# Reshaping a minibinder for a Nocardia transcriptional regulator

The target is a transcriptional regulator from Nocardia, or possibly one domain of it.

Target sequence: MPKYSRAEPGGGLDSVFRALADPTRRAIVERLARGPASVSDLAAPFDAALPTIVQHLKALEAGQVVSSAKIGRVRTYQLVPGAFGAAIEWLGRQRPPAERQLDRLAALLEKSAKTTQGEEQ

Starting binder: SKQKEIIKEAKDLFDETIKNYRAEMKELEDKIKEASSSSDSEDSEVKETRLIIKYRYYKYRIEKGLKIAKNKLKELES

Modelled complex:
Amino acid sequence: MPKYSRAEPGGGLDSVFRALADPTRRAIVERLARGPASVSDLAAPFDAALPTIVQHLKALEAGQVVSSAKIGRVRTYQLVPGAFGAAIEWLGRQRPPAERQLDRLAALLEKSAKTTQGEEQ
Amino acid sequence: SKQKEIIKEAKDLFDETIKNYRAEMKELEDKIKEASSSSDSEDSEVKETRLIIKYRYYKYRIEKGLKIAKNKLKELES
Repeated sequence: MPKYSRAEPGGGLDSVFRALADPTRRAIVERLARGPASVSDLAAPFDAALPTIVQHLKALEAGQVVSSAKIGRVRTYQLVPGAFGAAIEWLGRQRPPAERQLDRLAALLEKSAKTTQGEEQ
Repeated sequence: SKQKEIIKEAKDLFDETIKNYRAEMKELEDKIKEASSSSDSEDSEVKETRLIIKYRYYKYRIEKGLKIAKNKLKELES
């Protein structure tokens, strides 16, 4: 009965990090952030064989980081909107102790600026 | 003066923040080395990549904030 997926499209945290575990895939993502592109557009700046670029694109598509559509004989790739949401949220929850100290430092410097303005406020 | 005391306190906190930041980054570097020593599996690659992205994100955020604080300290001393 159910090859039935759970309705949640992928792009979970591990899926994103797995897709981005390769420098070439990261460079492809950077290019697609500037707009959609064909395989030949994506391959042009790399010193890699075309089949290698296609393998990277398949991995990114499987991780739901990119999607593609065929218009005529040309397949165009684009970033999936929101593909990095889980990773961005995860990073936002990571607050190292030095960041908390930096907040204290910023507050102290703001206090110093008020003291420089004098007792008149 | 009170201004002088606040500036001294800010300088001490700035130095302490750098010290703790360096220790935290060293710890992440060690974790990345541990992850890369077994990077022949996909799970190891994901762990290593997660640690590298975390490292670069923290470095960017903290060093940006320290640069701003350093400039403000320089302003207050002029």

Every structure and binding effect described here is computed rather than measured.

## Trial 1: T49H and R61H

Under T49H and R61H, both in the binder's second helix, the interface is predicted to become weaker. Originally, T49 rests against target F17 and A21, and R61 forms a salt bridge with target E99. Histidine, shorter than arginine and usually neutral, may not sustain that bridge, but the variant cannot be placed reliably, so the cause is uncertain. The starting design remains the baseline.

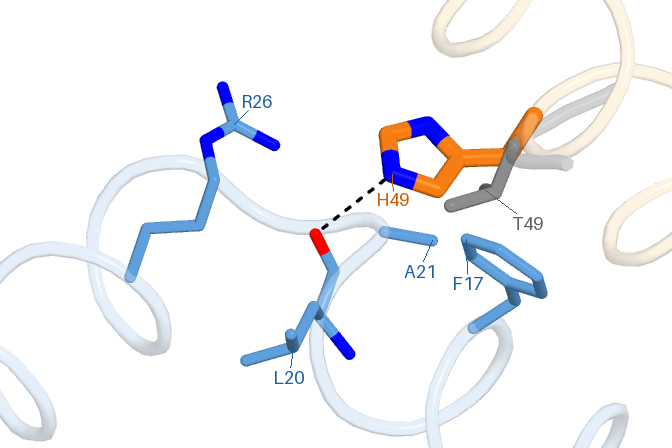
T49H near target F17, L20, A21 and R26, with the old side chain gray, the new one orange and target residues blue. These views use one predicted model apiece and draw its polar contacts as dashes; the description keeps to bonds found in a majority of the models.

## Trial 2: I6E and E16Y

For predicted binding, the first-helix substitutions I6E and E16Y are inconsequential. Position 6 trades packing on target L108 for a hydrogen bond to target T115, while position 16 trades its hydrogen bond to target Q101 for packing. The exchanges may cancel, and neither is kept.

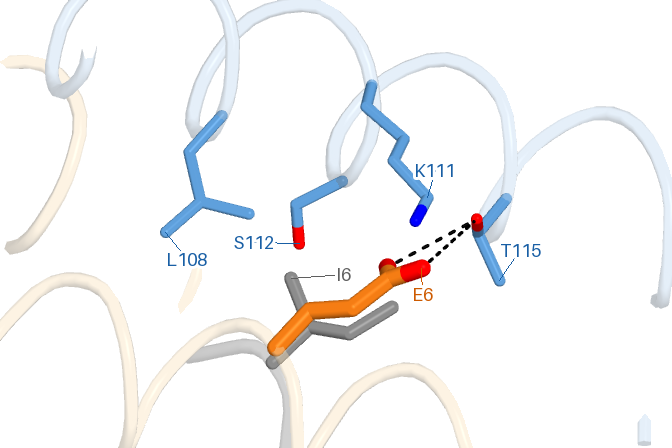
I6E beside target L108, K111, S112 and T115.

## Trial 3: E16G and E45Q

When it comes to E16G and E45Q, modelled binding stays about where it was. Glycine gives up the hydrogen bond to target Q101, suggesting that this bond is dispensable. Position 45, on the second helix, loses only a glancing contact with target A21. The baseline stands.

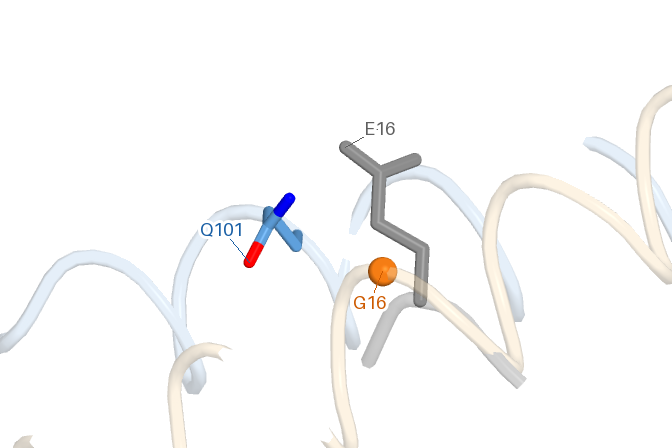
E16G beside target Q101.

## Trial 4: E9T and Y57E

Here's the takeaway for E9T and Y57E: predicted binding holds steady. Position 9 still meets target L108, and position 57 still meets target L91, perhaps because glutamate's carbon stem replaces some of the ring's packing. Neither is adopted.

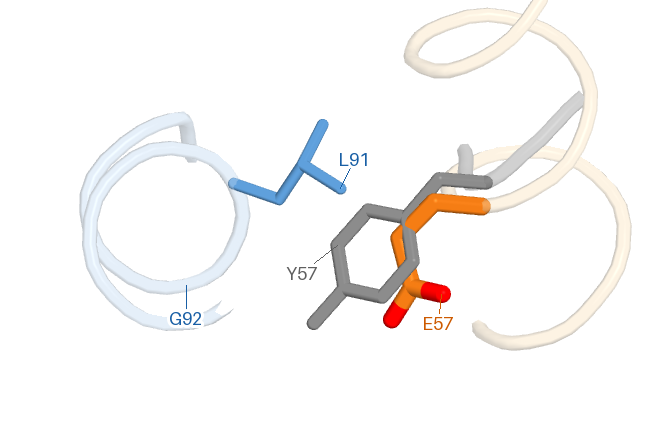
Y57E near target L91 and G92.

## Trial 5: T17G

Under T17G, the interface is expected to become neither stronger nor weaker. Removing this first-helix side chain leaves little contact with target Q101, but binder E16 now packs there, possibly compensating. The baseline keeps threonine.

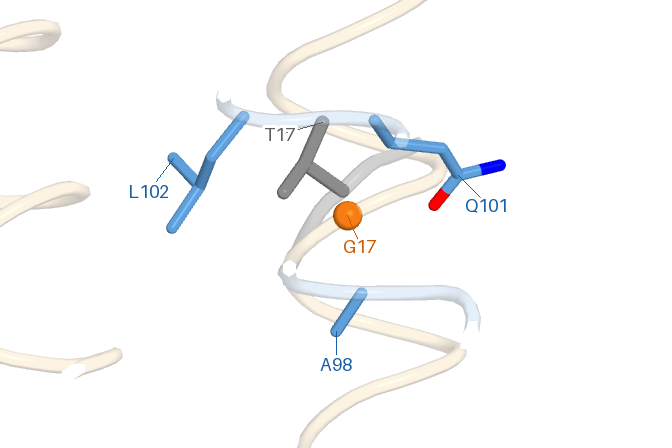
T17G near target A98, Q101 and L102.

## Trial 6: I6F, L13M and F14Y

For computed binding, I6F, L13M and F14Y make little difference. Position 6 shifts from target K111 toward L109, position 13 stays on target R104 and L105, and position 14 stays on target L105. This leucine-rich target helix seems to accept several largely nonpolar shapes. None is retained.

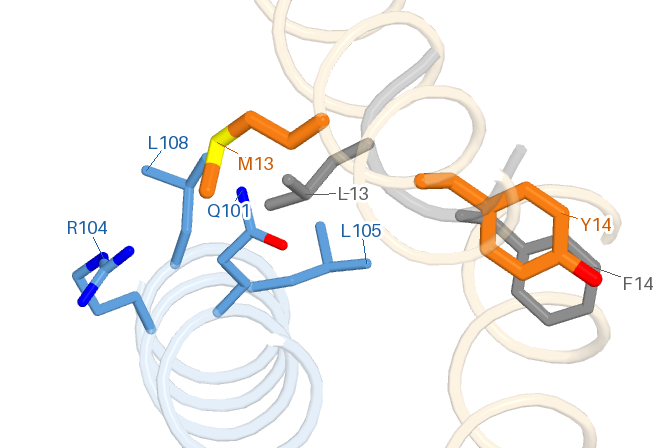
L13M and F14Y with target Q101, R104, L105 and L108.

## Trial 7: L13E, A69L and L76W

With L13E, A69L and L76W, predicted binding gets worse. E13 gains a salt bridge with target R104 but puts a charge against the oily target L105. On the second helix, L69 extends beyond target L105 to L102 and A106, and W76 presses on target S112 and A113 where leucine made only light contact. Burying a charge or adding bulk could be responsible, and all three are discarded.

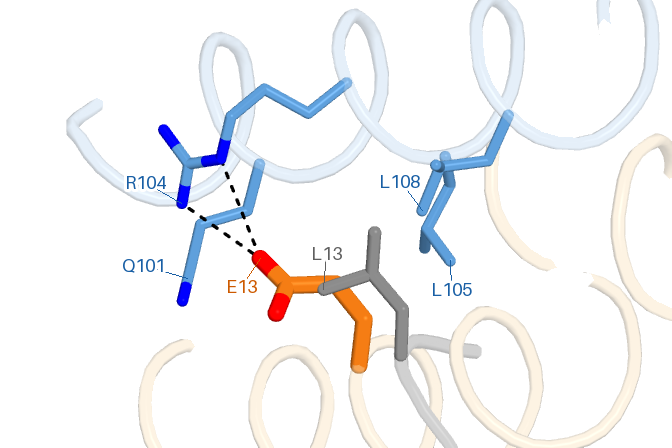
L13E among target Q101, R104, L105 and L108.

## Trial 8: E45M

The takeaway for E45M is that modelled binding holds steady. Methionine, like glutamate, only grazes target A21, so its greasier side chain probably finds little to cover. The baseline is unchanged.

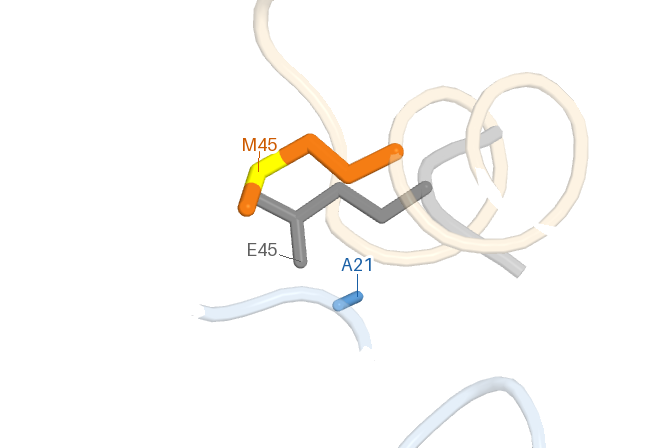
E45M beside target A21.

## Trial 9: K54T and I62M

Under K54T and I62M, both in the second helix, the interface is predicted to become stronger. Position 54 moves from target W90 to L91. Where isoleucine packed only on target E99, methionine also reaches target A98 and L102, and nearby binder R61 gains a hydrogen bond to the backbone of target Q94.

Methionine's longer, flexible chain may fit this surface better, though its effect cannot be separated from that of K54T. Both enter the new baseline.

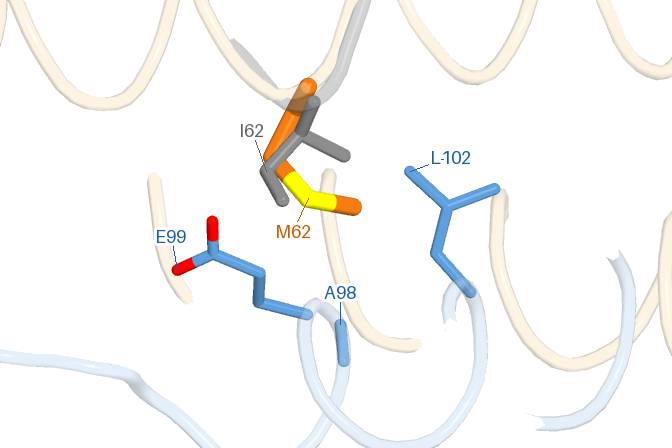
I62M with target A98, E99 and L102.

## Trial 10: N20W

For predicted binding, N20W is inconsequential. This first-helix position exchanges a hydrogen bond to target Q101 for packing across target P97, A98 and Q101. The broader contact may only repay the lost bond, and asparagine stays.

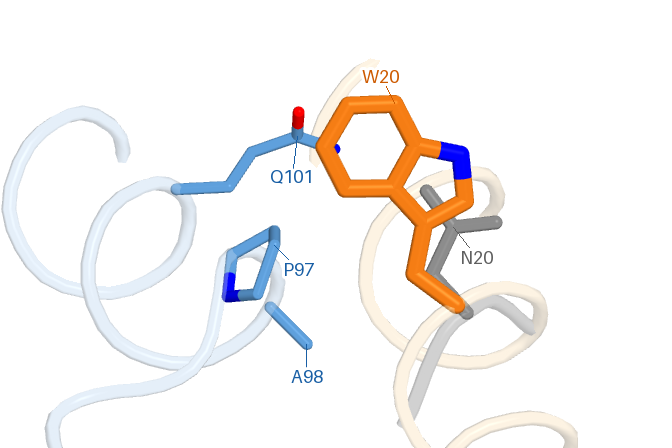
N20W beside target P97, A98 and Q101.

## Trial 11: R56E and Y57F

When it comes to R56E and Y57F, computed binding stays about level. Position 56 has no lasting target contact with either charge, and position 57 keeps a ring against target L91. Neither is carried forward.

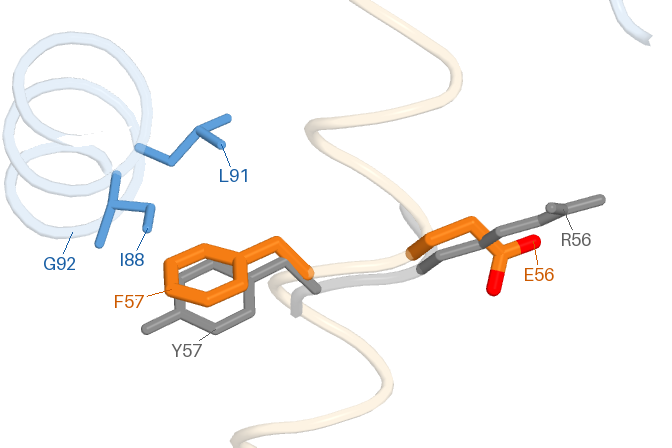
Y57F and R56E with target I88, L91 and G92.

## Trial 12: Y57F

Here's the takeaway for Y57F alone: predicted binding holds steady. The ring keeps target L91 and adds target I88, while binder R61 loses its hydrogen bond to the backbone of target Q94. Tyrosine's hydroxyl appears unnecessary, but the baseline is unchanged.

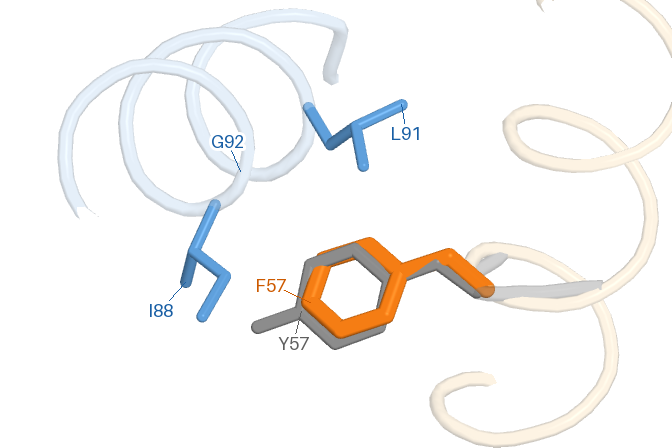
Y57F beside target I88, L91 and G92.

## Trial 13: I53F

Under I53F, the interface is expected to become stronger. Isoleucine at this second-helix position already touches target F17 and L91. Phenylalanine keeps both and reaches target L20 and R26 as well.

The larger, flat ring plausibly fills out a hydrophobic patch where distant parts of the target chain meet. As the only substitution, I53F earns the credit and joins the baseline.

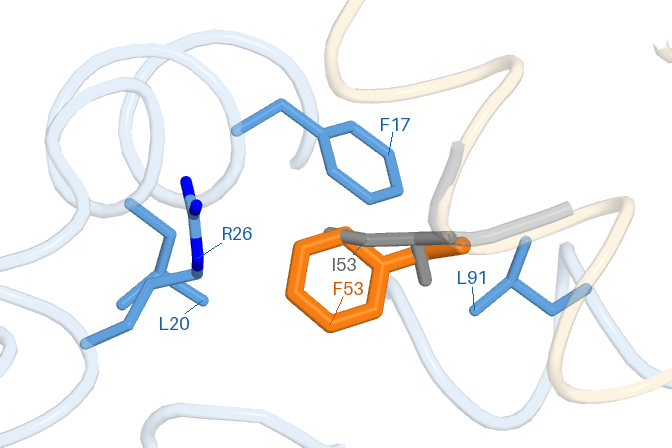
I53F among target F17, L20, R26 and L91.

## Trial 14: T17V

For modelled binding, T17V makes little difference. Valine, similar in shape to threonine, keeps target Q101 and L102 while letting go of target A98. The hydroxyl seems to matter little, and the baseline stands.

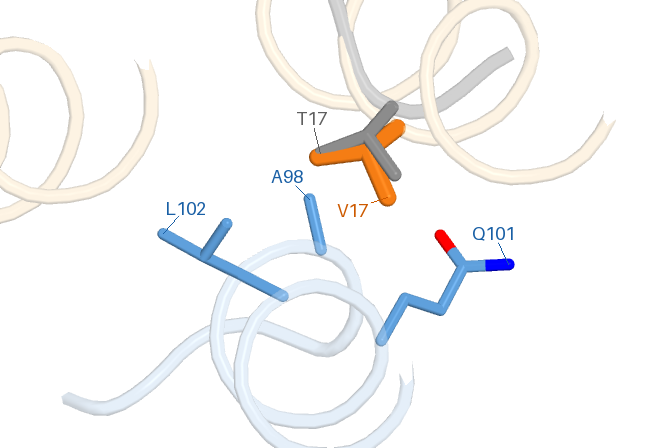
T17V near target A98, Q101 and L102.

## Trial 15: E42D

With E42D, predicted binding stays about where it was. In this baseline, the second-helix glutamate only brushes target R18, and the shorter aspartate does likewise with the same charge. Glutamate stays.

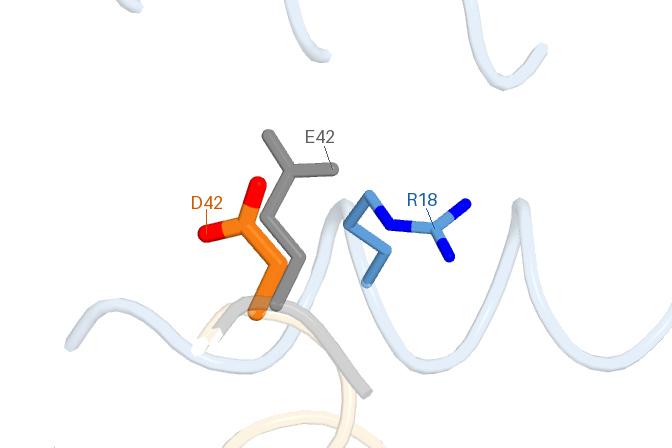
E42D beside target R18.

## Trial 16: Y57F, Y58I and K72Q

The takeaway for Y57F, Y58I and K72Q is that predicted binding improves. F57 keeps target L91 but loses G92. I58 keeps target P96 but gives up tyrosine's packing and backbone hydrogen bond with target E99. Q72 rests on target L109, as lysine did. Elsewhere, binder T54 picks up target Q94, and binder E42 settles against target R18.

The substituted residues' own contacts do not explain the gain, although the helix may be seating differently. Y57F alone was neutral on an earlier baseline, and the other two are not isolated. All three enter the baseline.

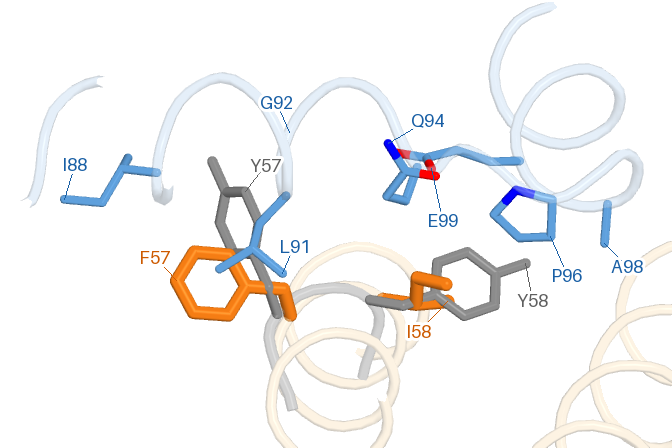
Y58I and Y57F with target residues including L91, Q94, P96 and E99.

## Trial 17: Q3E, F57Y and Q72L

Under Q3E, F57Y and Q72L, the modelled interface becomes neither stronger nor weaker. Near the binder's N-terminus, E3 keeps a hydrogen bond to target T116 but loses the one to target S112. Y57 regains target G92, and L72 stays on target L109. These positions appear tolerant, and nothing is adopted.

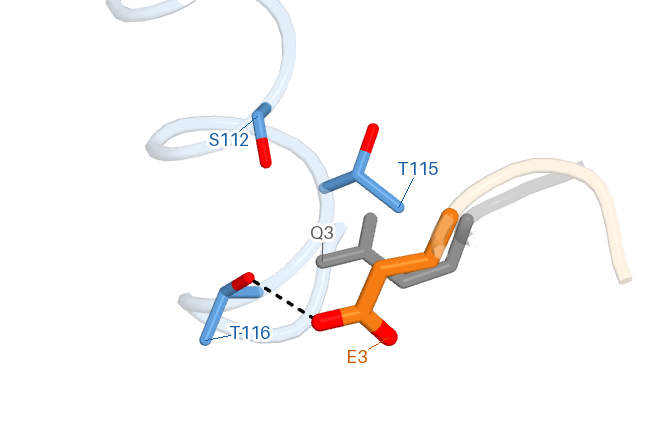
Q3E near target S112, T115 and T116.

## Trial 18: Q3N, E42K and R50S

For predicted binding, Q3N, E42K and R50S are inconsequential. N3 retains a hydrogen bond to target T116, and S50 touches target F17 and W90, as arginine did. Reversing the charge at position 42 removes its salt bridge with target R18, which suggests that this pairing is not essential. The baseline stands.

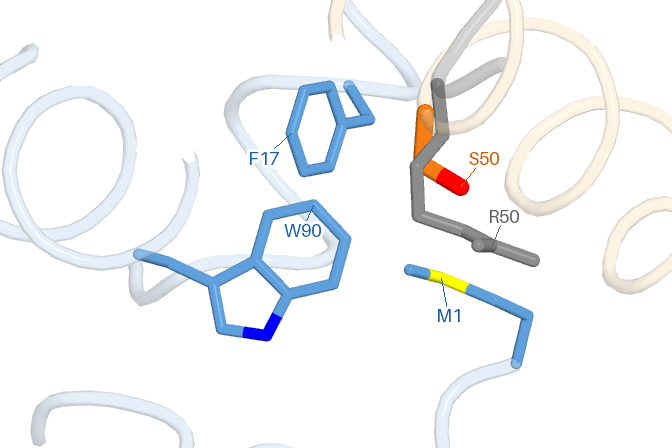
R50S with target M1, F17 and W90.

## What this target wants

The best design is the baseline from trial 16, carrying I53F, K54T, Y57F, Y58I, I62M and K72Q. It is predicted to bind far better than the starting design.

Final binder: SKQKEIIKEAKDLFDETIKNYRAEMKELEDKIKEASSSSDSEDSEVKETRLIFTYRFIKYRMEKGLKIAKNQLKELES

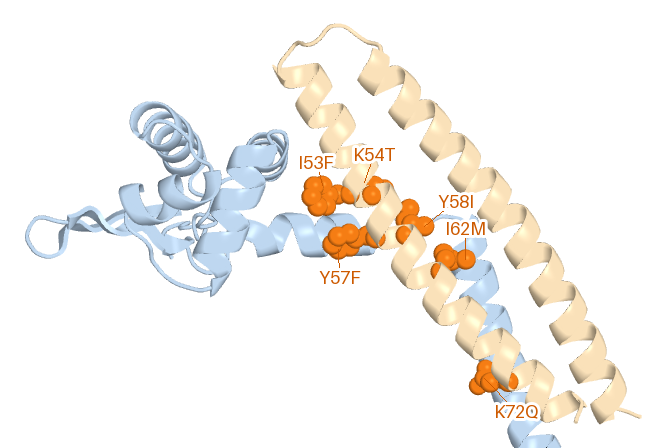
The final complex, with the target pale blue, the binder pale orange and side chains that differ from the start as orange spheres.

The predictions favor well-fitted hydrophobic side chains along the binder's second helix. The clearest case is phenylalanine at 53, against target F17, L20 and L91. They also favor two groups: flexible methionine at 62, over target A98, E99 and L102, together with small threonine at 54; and nonpolar residues at 57 and 58, on target L91 and P96, together with neutral glutamine at 72.

Binder I6, A10, L13, F14, L66, A69 and L73 provide nonpolar cover for the target's leucines at 102, 105, 108 and 109, while binder R61 pairs with target E99. The substitutions tried at binder positions 3, 16, 17, 20, 42 and 45 leave predicted binding about the same.

The combinations to avoid are histidines at 49 and 61, and a charge at 13 alongside bulkier residues at 69 and 76. The predictions favor keeping threonine at 49, arginine at 61, a nonpolar residue at 13, alanine at 69 and leucine at 76.